Editing a nanobody against a bacterial glutathione S-transferase

The target is a glutathione S-transferase family protein from Pseudomonadota, and the binder is a nanobody, numbered sequentially along its chain. Every structure and binding outcome here is a computational prediction, not an assay result.

Target: MLKIWGRITSSNVQKVLWCCAELGIEYERVDLGGPFGGNRDPEYLAMNPNGRVPTISDDGLILWESNTICRYLAATRQGERLYPGAPAARANVERWMDWQLSASGPPMASLLGMLVRARPAQRDQAAIEAARLQALSAWTILEEELADRPYLAGSELTLAEIALGTMVYRWHAFPIERPPLRNLKAWYERMRERPGFRTHIEIPIT

Starting design: QVQLVESGGGLVQAGGSLRLSCAASGSIANIIILGWYRQAPGKQRELVAAIVNGKLIYYADSVKGRFTLSRDNAKNTVYLQMNSLKPEDTAVYYCNVIDDGQYWGQGTQVTVSS

Here is the predicted structure of the unmutated complex.
């Protein structure tokens, strides 16, 4: 039985939960991190020295890093459609997963901190605008890439979408001005049609 | 490392025009975000206009149709053409660049008299 540690409100836990839904994986999930605490307990740190979520246990294998977890699950559960085996096709998916960590993630995390977690009196409007423009810069790259295909890696949903689903949901849910990006919006709406996305990604932001 | 120097501010009557310039000490061709913010007395600094990825131009609602953002990569200069100026446009205007970090100019005062 796959075991997953992490609160359902963590963007990185959400990646793993949506991945499991797309692969039909059954699992046990344990609340941990955020308001639940426990992520600094010695027993947890022995599994995940970062003290962050998610962490999984799969038949004795302990693994952390949500993108790595998703690749592992796809590779071991006959998920080649999500994570192709051929090196060129695989690299095409993987670059978007890496891009999520390096390009879209940081400004979206800043927006979460300032728009959701910070008290209104502590909000720095210029910093919010800078983060919004940085996020917009990232999304404009996707807008152009999506001009001629329905998903980032081609005709099928892959781990590229799994890695970015929470980010694009939050982009559309945050109380911010968004210039129209037709291809990005269409891509987001396609993901919303998937039951796993609705269950695990489209939840209240905290 | 990037230095930004604004110019073109001044006193103008309502309905008038001004063109702000921001000279950069280095190339602006590949800079991710170039733009202008303004800060009125007693208020927080607010975004006025920005060029994102060299292509997408964003304007605050309060200035749409009146202000035009442009750039000249050969001169490493960003411009803000401000038409149909209103007293509420009175502020210090700051040039802004976001790349590996965020950089600001010293600001240039724009005062619109009624």
């Amino acid at each position: 039985m796959l075991k997953i540690w992490g609160r359902i409100t963590s963007s990185n836990v959400q990646k793993v939960l949506w991945c499991c839904a797309e692969l039909g994986i059954e699992y046990e999930r344990v609340d941990l991190g955020g308001p639940f605490g426990g992520n600094r307990d010695p027993e947890y740190l022995a599994m995940n020295p970062n003290g962050r979520v998610p962490t999984i246990s799969d038949d004795g294998l302990i693994l952390w890093e949500s993108n790595t977890i998703c690749r592992y699950l796809a590779a071991t559960r006959q998920g080649e459609r999500l994570y192709p085996g051929a090196p060129a096709a695989r690299a095409n998916v993987e670059r978007w997963m890496d891009w999520q960590l390096s390009a879209s993630g940081p400004p979206m995390a800043s927006l979460l901190g300032m728009l959701v977690r910070a008290r209104p009196a502590q909000r720095d409007q210029a910093a919010i605008e800078a983060a919004r423009l940085q996020a917009l810069s990232a999304w404009t790259i996707l807008e152009e890439e999506l001009a001629d295909r329905p998903y980032l890696a081609g005709s099928e949903l892959t781990l590229a979408e799994i890695a970015l689903g929470t980010m694009v949901y939050r982009w559309h849910a945050f109380p911010i001005e968004r210039p129209p990006l037709r291809n990005l919006k269409a891509w987001y709406e396609r993901m919303r049609e998937r039951p796993g996305f609705r269950t695990h990604i489209e939840i209240p932001i905290t | 490392q990037v230095q930004l120097v604004e110019s073109g501010g001044g006193l103008v009557q309502a309905g008038g025009s001004l063109r702000l310039s921001c000279a950069a000490s280095g190339s602006i061709a590949n800079i991710i975000i170039l733009g202008w913010y303004r800060q009125a007395p007693g208020k927080q600094r607010e975004l006025v206009a920005a060029i994102v990825n060299g292509k997408l131009i964003y304007y605050a609602d309060s200035v749409k149709g009146r202000f035009t953002l442009s750039r000249d990569n050969a001169k490493n200069t960003v411009y803000l053409q401000m038409n149909s100026l209103k007293p509420e446009d009175t502020a210090v205007y700051y040039c802004n660049v976001i790349d590996d970090g965020q950089y600001w100019g010293q600001g240039t005062q724009v005062t619109v008299s009624s």

The nanobody lies along a helical stretch of the target. Its I33 (CDR1), L47 (framework), A50, V52 and L56 (CDR2) and I98 (CDR3) pack around the target's A130, L133, Q134 and L136. Binder N53 hydrogen-bonds to target S137, while binder K55 and K64 form salt bridges with target E144 and E177. Edits are always to the binder, and each variant is compared with the baseline, the best design so far.

Binder I33 rests on target L133 and Q134, and binder I98 on A130 and Q134. Is I33→T + I98→E worth synthesizing for tighter binding?

Prediction: No, it probably binds worse, and no reliable pose emerges. Both edits put polar groups where hydrocarbon met the helix, which may weaken the packing, though their shares cannot be separated.

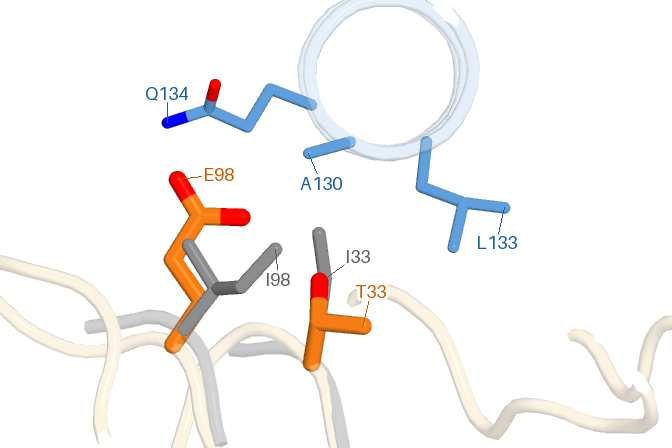
I33→T + I98→E overlaid on the baseline pose near A130, L133 and Q134, with old side chains gray, new ones orange and target residues blue. Only one of the repeated predictions is pictured each time, with dashes for its possible hydrogen bonds; the discussion ignores those that don't recur across predictions.

Next to I33 in CDR1, binder I32 only grazes target S137. Does I32→Y + I33→N leave affinity intact?

Prediction: No, affinity drops. The model cannot place this variant with confidence. Asparagine may cover target L133 poorly, but the bulky tyrosine could also contribute.

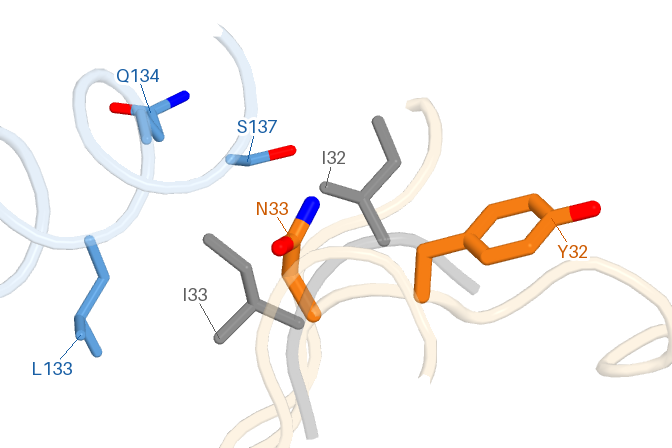
I32→Y + I33→N overlaid on the baseline pose near L133, Q134 and S137.

If the binder carried I32→P alone, replacing that same lightly touching side chain, would binding get stronger?

Prediction: Yes, it would. Proline also just brushes target S137, so the contacts do not explain the gain. I32→P joins the baseline.

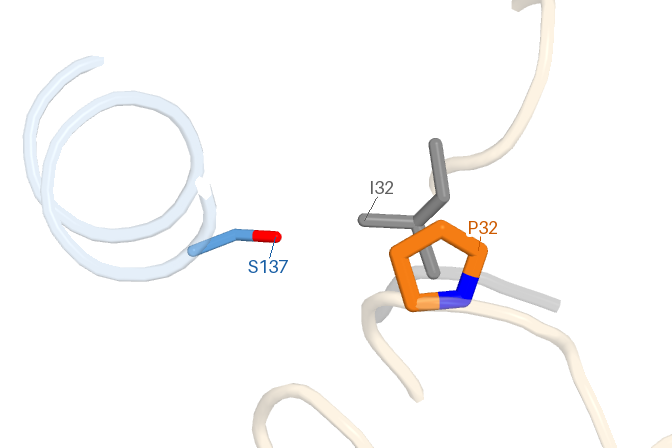
I32→P beside target S137.

Binder I33 now packs against target L133, Q134 and S137, and N53 in CDR2 hydrogen-bonds to both the side chain and backbone of S137. What happens to affinity with I33→F + N53→V?

Prediction: It falls sharply, and the binding pose becomes uncertain. Valine's side chain cannot make those hydrogen bonds, and phenylalanine may crowd the helix. Either could be responsible.

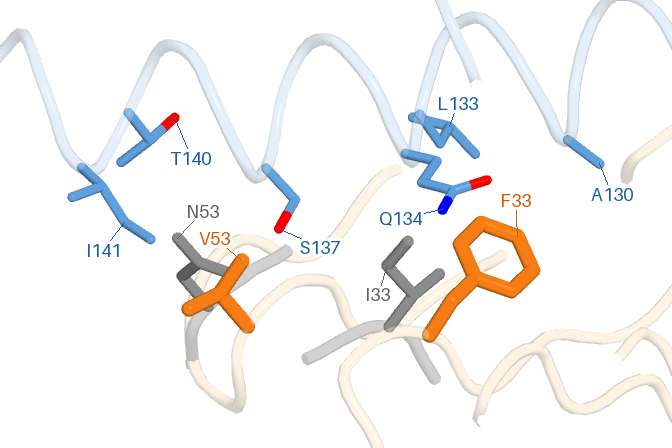
I33→F + N53→V with target A130, L133, Q134, S137, T140 and I141.

In CDR2, V52 sits against target L136 and S137, and K55 pairs with target E144. What is the likely effect of V52→W + K55→P?

Prediction: Likely a large loss in binding, with no dependable pose. Tryptophan may be too big for valine's place, while proline removes the charge and could distort the loop.

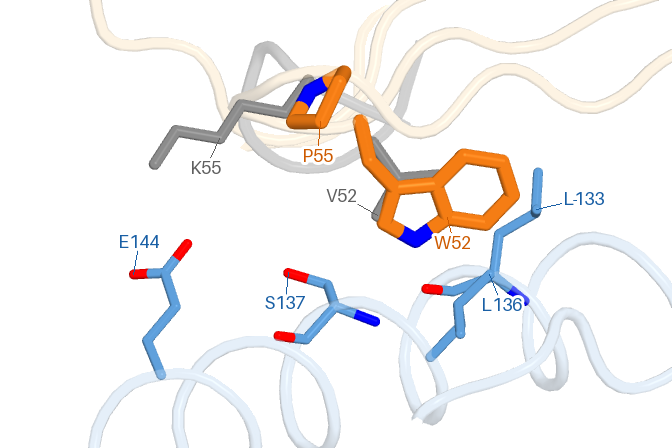
V52→W + K55→P overlaid on the baseline pose near L133, L136, S137 and E144.

Binder P32 makes only glancing contact with target S137. Is P32→Q worth making if the goal is tighter binding?

Prediction: Probably not; binding looks unchanged. Glutamine packs against S137 and hydrogen-bonds to it, a reminder that an added bond need not improve a design. Since two such different residues do equally well, proline's rigidity alone is unlikely to explain its earlier gain. P32 stays.

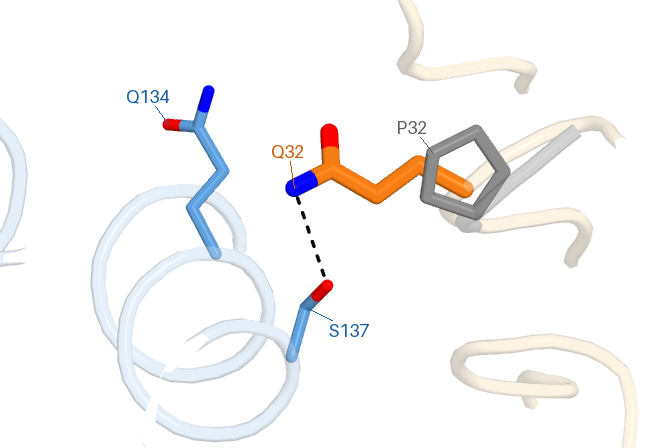
P32→Q with target Q134 and S137.

Binder V52 touches target L136 and S137, while I98 in CDR3 touches A130 and Q134. Does affinity survive V52→W + I98→L?

Prediction: No, it drops steeply, and the complex has no settled arrangement. Tryptophan at 52 is now common to two large losses, which suggests limited room there, although it is never tested alone.

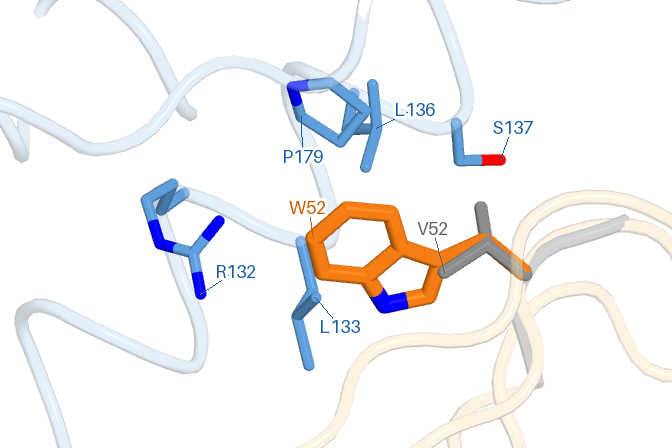
V52→W overlaid on the baseline pose near R132, L133, L136, S137 and P179.

Further along CDR2 from V52 and its contacts with L136 and S137, binder Y58 leans on target E177. Would V52→I + Y58→I strengthen binding?

Prediction: Yes, by a wide margin. I52 adds target L133 to its contacts, and I58 leaves E177 for L133, L136 and P179. Framework Q44 also gains packing against target Q125. The two isoleucines plausibly bury a nonpolar patch more fully, and both enter the baseline.

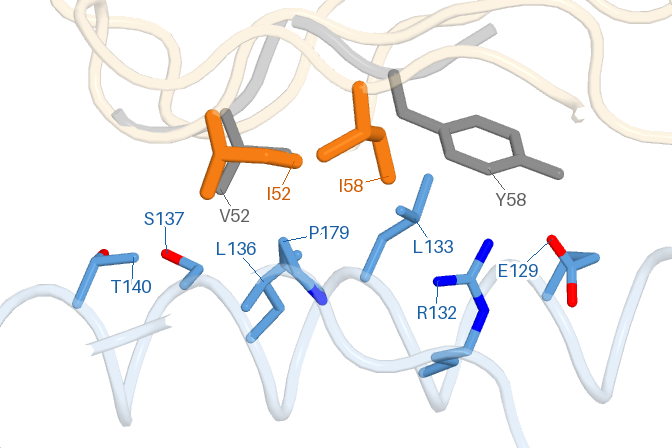
V52→I + Y58→I with target E129, R132, L133, L136, S137, T140 and P179.

Binder I52 now covers target L133, L136 and S137, whereas G54 in the same loop has no lasting target contact. What happens to affinity when I52→V + G54→Q is introduced?

Prediction: Affinity rises. Valine gives up L133 and glutamine finds no steady partner, so the contacts offer no explanation. Both edits are kept, and isoleucine at 52 appears dispensable.

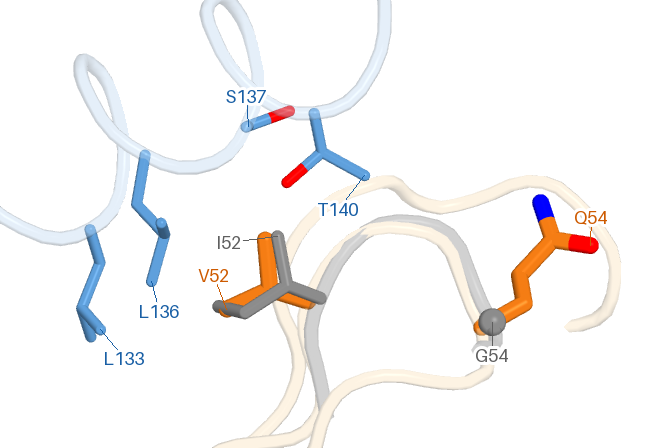
I52→V + G54→Q with target L133, L136, S137 and T140.

Binder V52 is back on target L136 and S137, and I58 lies against L136 and P179. What is the likely effect of V52→T + I58→L?

Prediction: Likely a large loss. L58 keeps the same partners, but T52 touches only L133. A hydroxyl in place of a methyl may suit the surface of L136 poorly, though leucine's different shape could matter too.

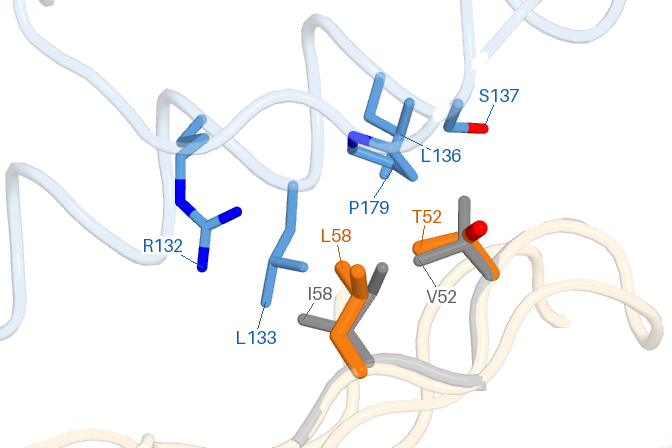
V52→T + I58→L with target R132, L133, L136, S137 and P179.

In CDR2, A50 packs against target L133, and N53 hydrogen-bonds to S137 while also touching T140. Is A50→N + N53→L worth synthesizing?

Prediction: No, it probably binds much worse, and the model finds no convincing pose. The pair puts a larger, polar group against a leucine and removes a hydrogen-bonding side chain beside a serine. Either mismatch might account for the loss.

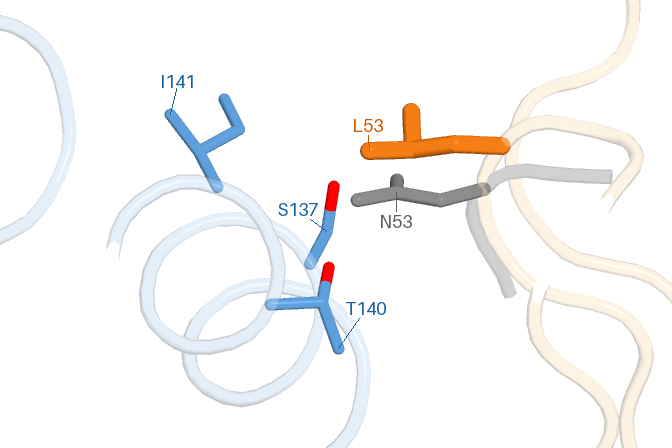
N53→L with target S137, T140 and I141.

Binder L56, also in CDR2, contacts target L136 and P179. Does L56→R leave affinity intact?

Prediction: Yes, affinity is about the same. Arginine loses P179 but still packs against L136, perhaps using the hydrocarbon stem of its side chain. The baseline keeps L56.

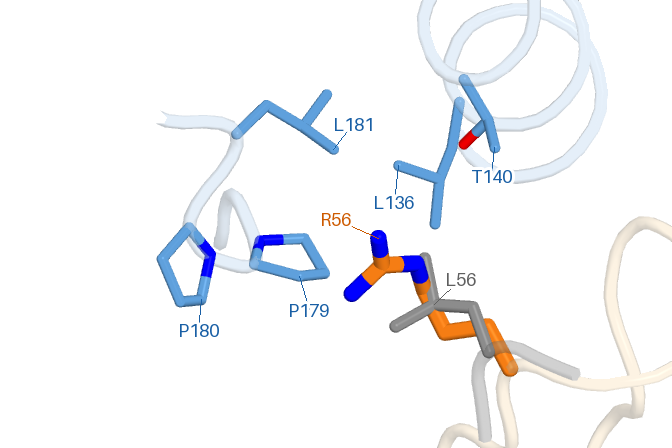
L56→R with target L136, T140, P179, P180 and L181.

Binder I58 shares those two target partners, L136 and P179. If the binder carried I58→Y, would binding get stronger?

Prediction: No, it would weaken greatly. Tyrosine packs against target R132 and E177 and hydrogen-bonds to E177, but abandons the nonpolar pair. This single edit isolates position 58 and suggests that covering L136 and P179 is worth more than the polar contact. I58 stays.

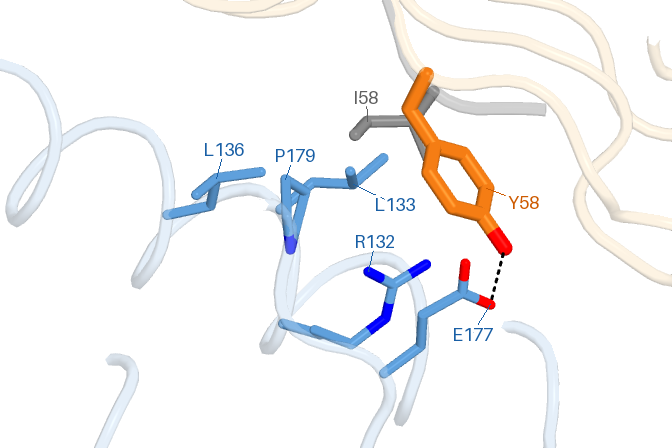
I58→Y with target R132, L133, L136, E177 and P179.

Binder K55 holds the salt bridge to target E144, and its neighbor L56 rests on L136 and P179. What happens to affinity with K55→N + L56→N?

Prediction: Affinity falls. N55 has no steady contact, N56 trades its packing for a hydrogen bond to target T140, and binder V52 picks up L133. The new contacts apparently do not repay the combined loss of charge pairing and nonpolar cover.

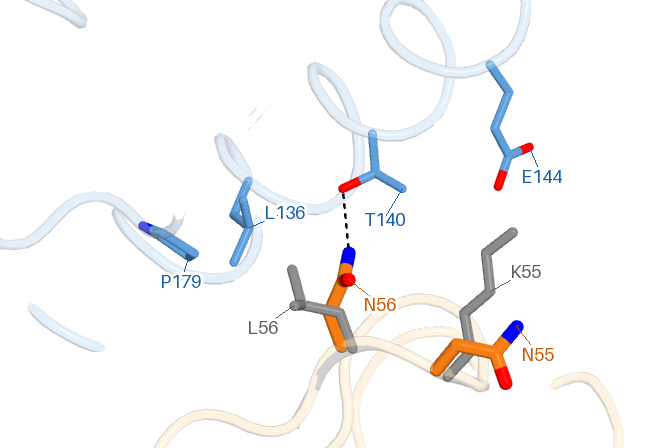
K55→N + L56→N with target L136, T140, E144 and P179.

Binder I33 meets target L133, Q134 and S137, while K55 reaches E144. What is the likely effect of I33→M + K55→T?

Prediction: Likely a large loss, with the pose left in doubt. Methionine is nonpolar but lacks isoleucine's compact branching, and threonine cannot form the salt bridge. The pair does not reveal which matters more.

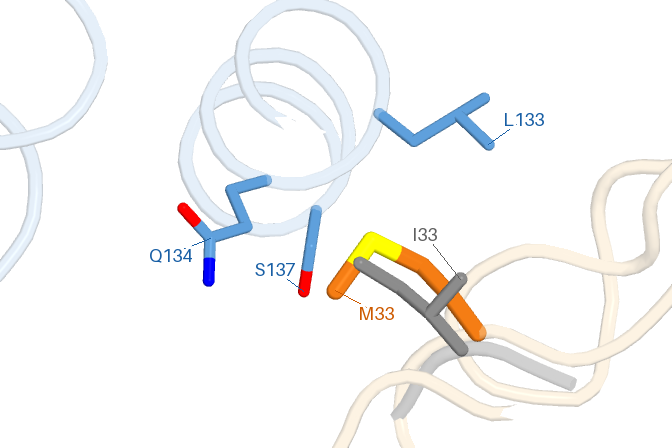
I33→M with target L133, Q134 and S137.

Binder N53 bonds to the side chain and backbone of target S137 and packs against S137 and T140. Is N53→Q worth making for tighter binding?

Prediction: Probably not; binding looks much the same. The longer amide loses the backbone bond, keeps the other and reaches target I141, so the changes may offset each other. N53 stays.

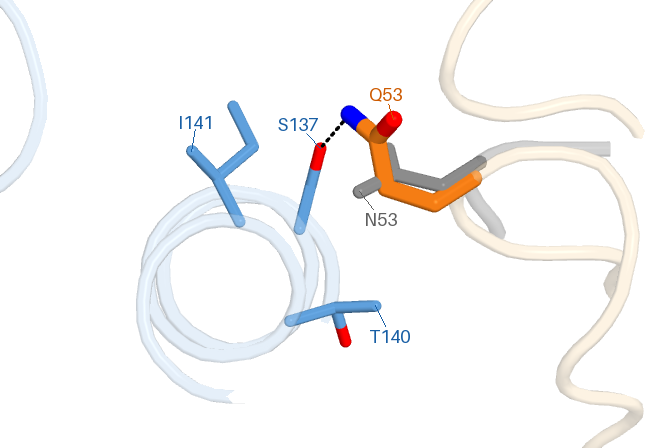
N53→Q with target S137, T140 and I141.

The best design overall carries I32→P + G54→Q + Y58→I. It is predicted to bind far better than the starting design, and its interface is modelled with confidence.

Final design: QVQLVESGGGLVQAGGSLRLSCAASGSIANIPILGWYRQAPGKQRELVAAIVNQKLIIYADSVKGRFTLSRDNAKNTVYLQMNSLKPEDTAVYYCNVIDDGQYWGQGTQVTVSS

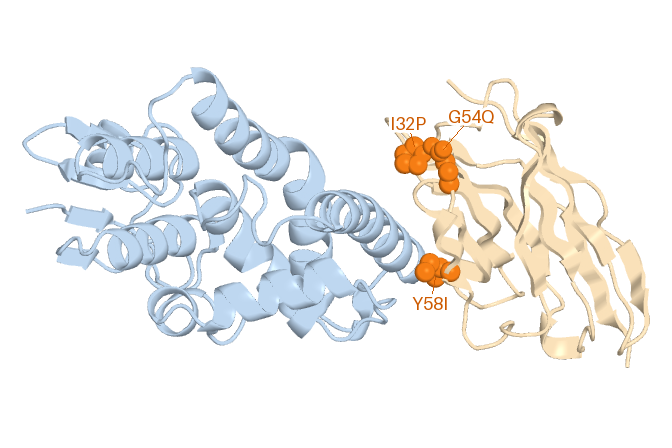
The final complex, with the target pale blue, the binder pale orange and the side chains that differ from the start as orange spheres.

The predictions favor compact, nonpolar side chains over the target's L133, L136 and P179. The clearest case is isoleucine rather than tyrosine at binder position 58. Valine or isoleucine suits 52, and the best design retains I33, A50 and I98, with framework Y37, Q44 and L47 supporting the interface. Position 56 accepts leucine or arginine, both of which reach L136.

Beside this patch, the predictions favor an amide, asparagine or glutamine, at 53 for target S137, and lysine at 55 for target E144. Proline and glutamine do equally well at 32, while Q54 is carried along without a demonstrated role.

The changes to avoid are large aromatics at 33, 52 or 58, polar replacements at 33, 50, 52 or 98, nonpolar ones at 53, and loss of the charge at 55. Apart from position 58, these cautions rest on paired edits and are less certain. Against this target, the modelled designs fare better keeping nonpolar packing than trading it for a hydrogen bond.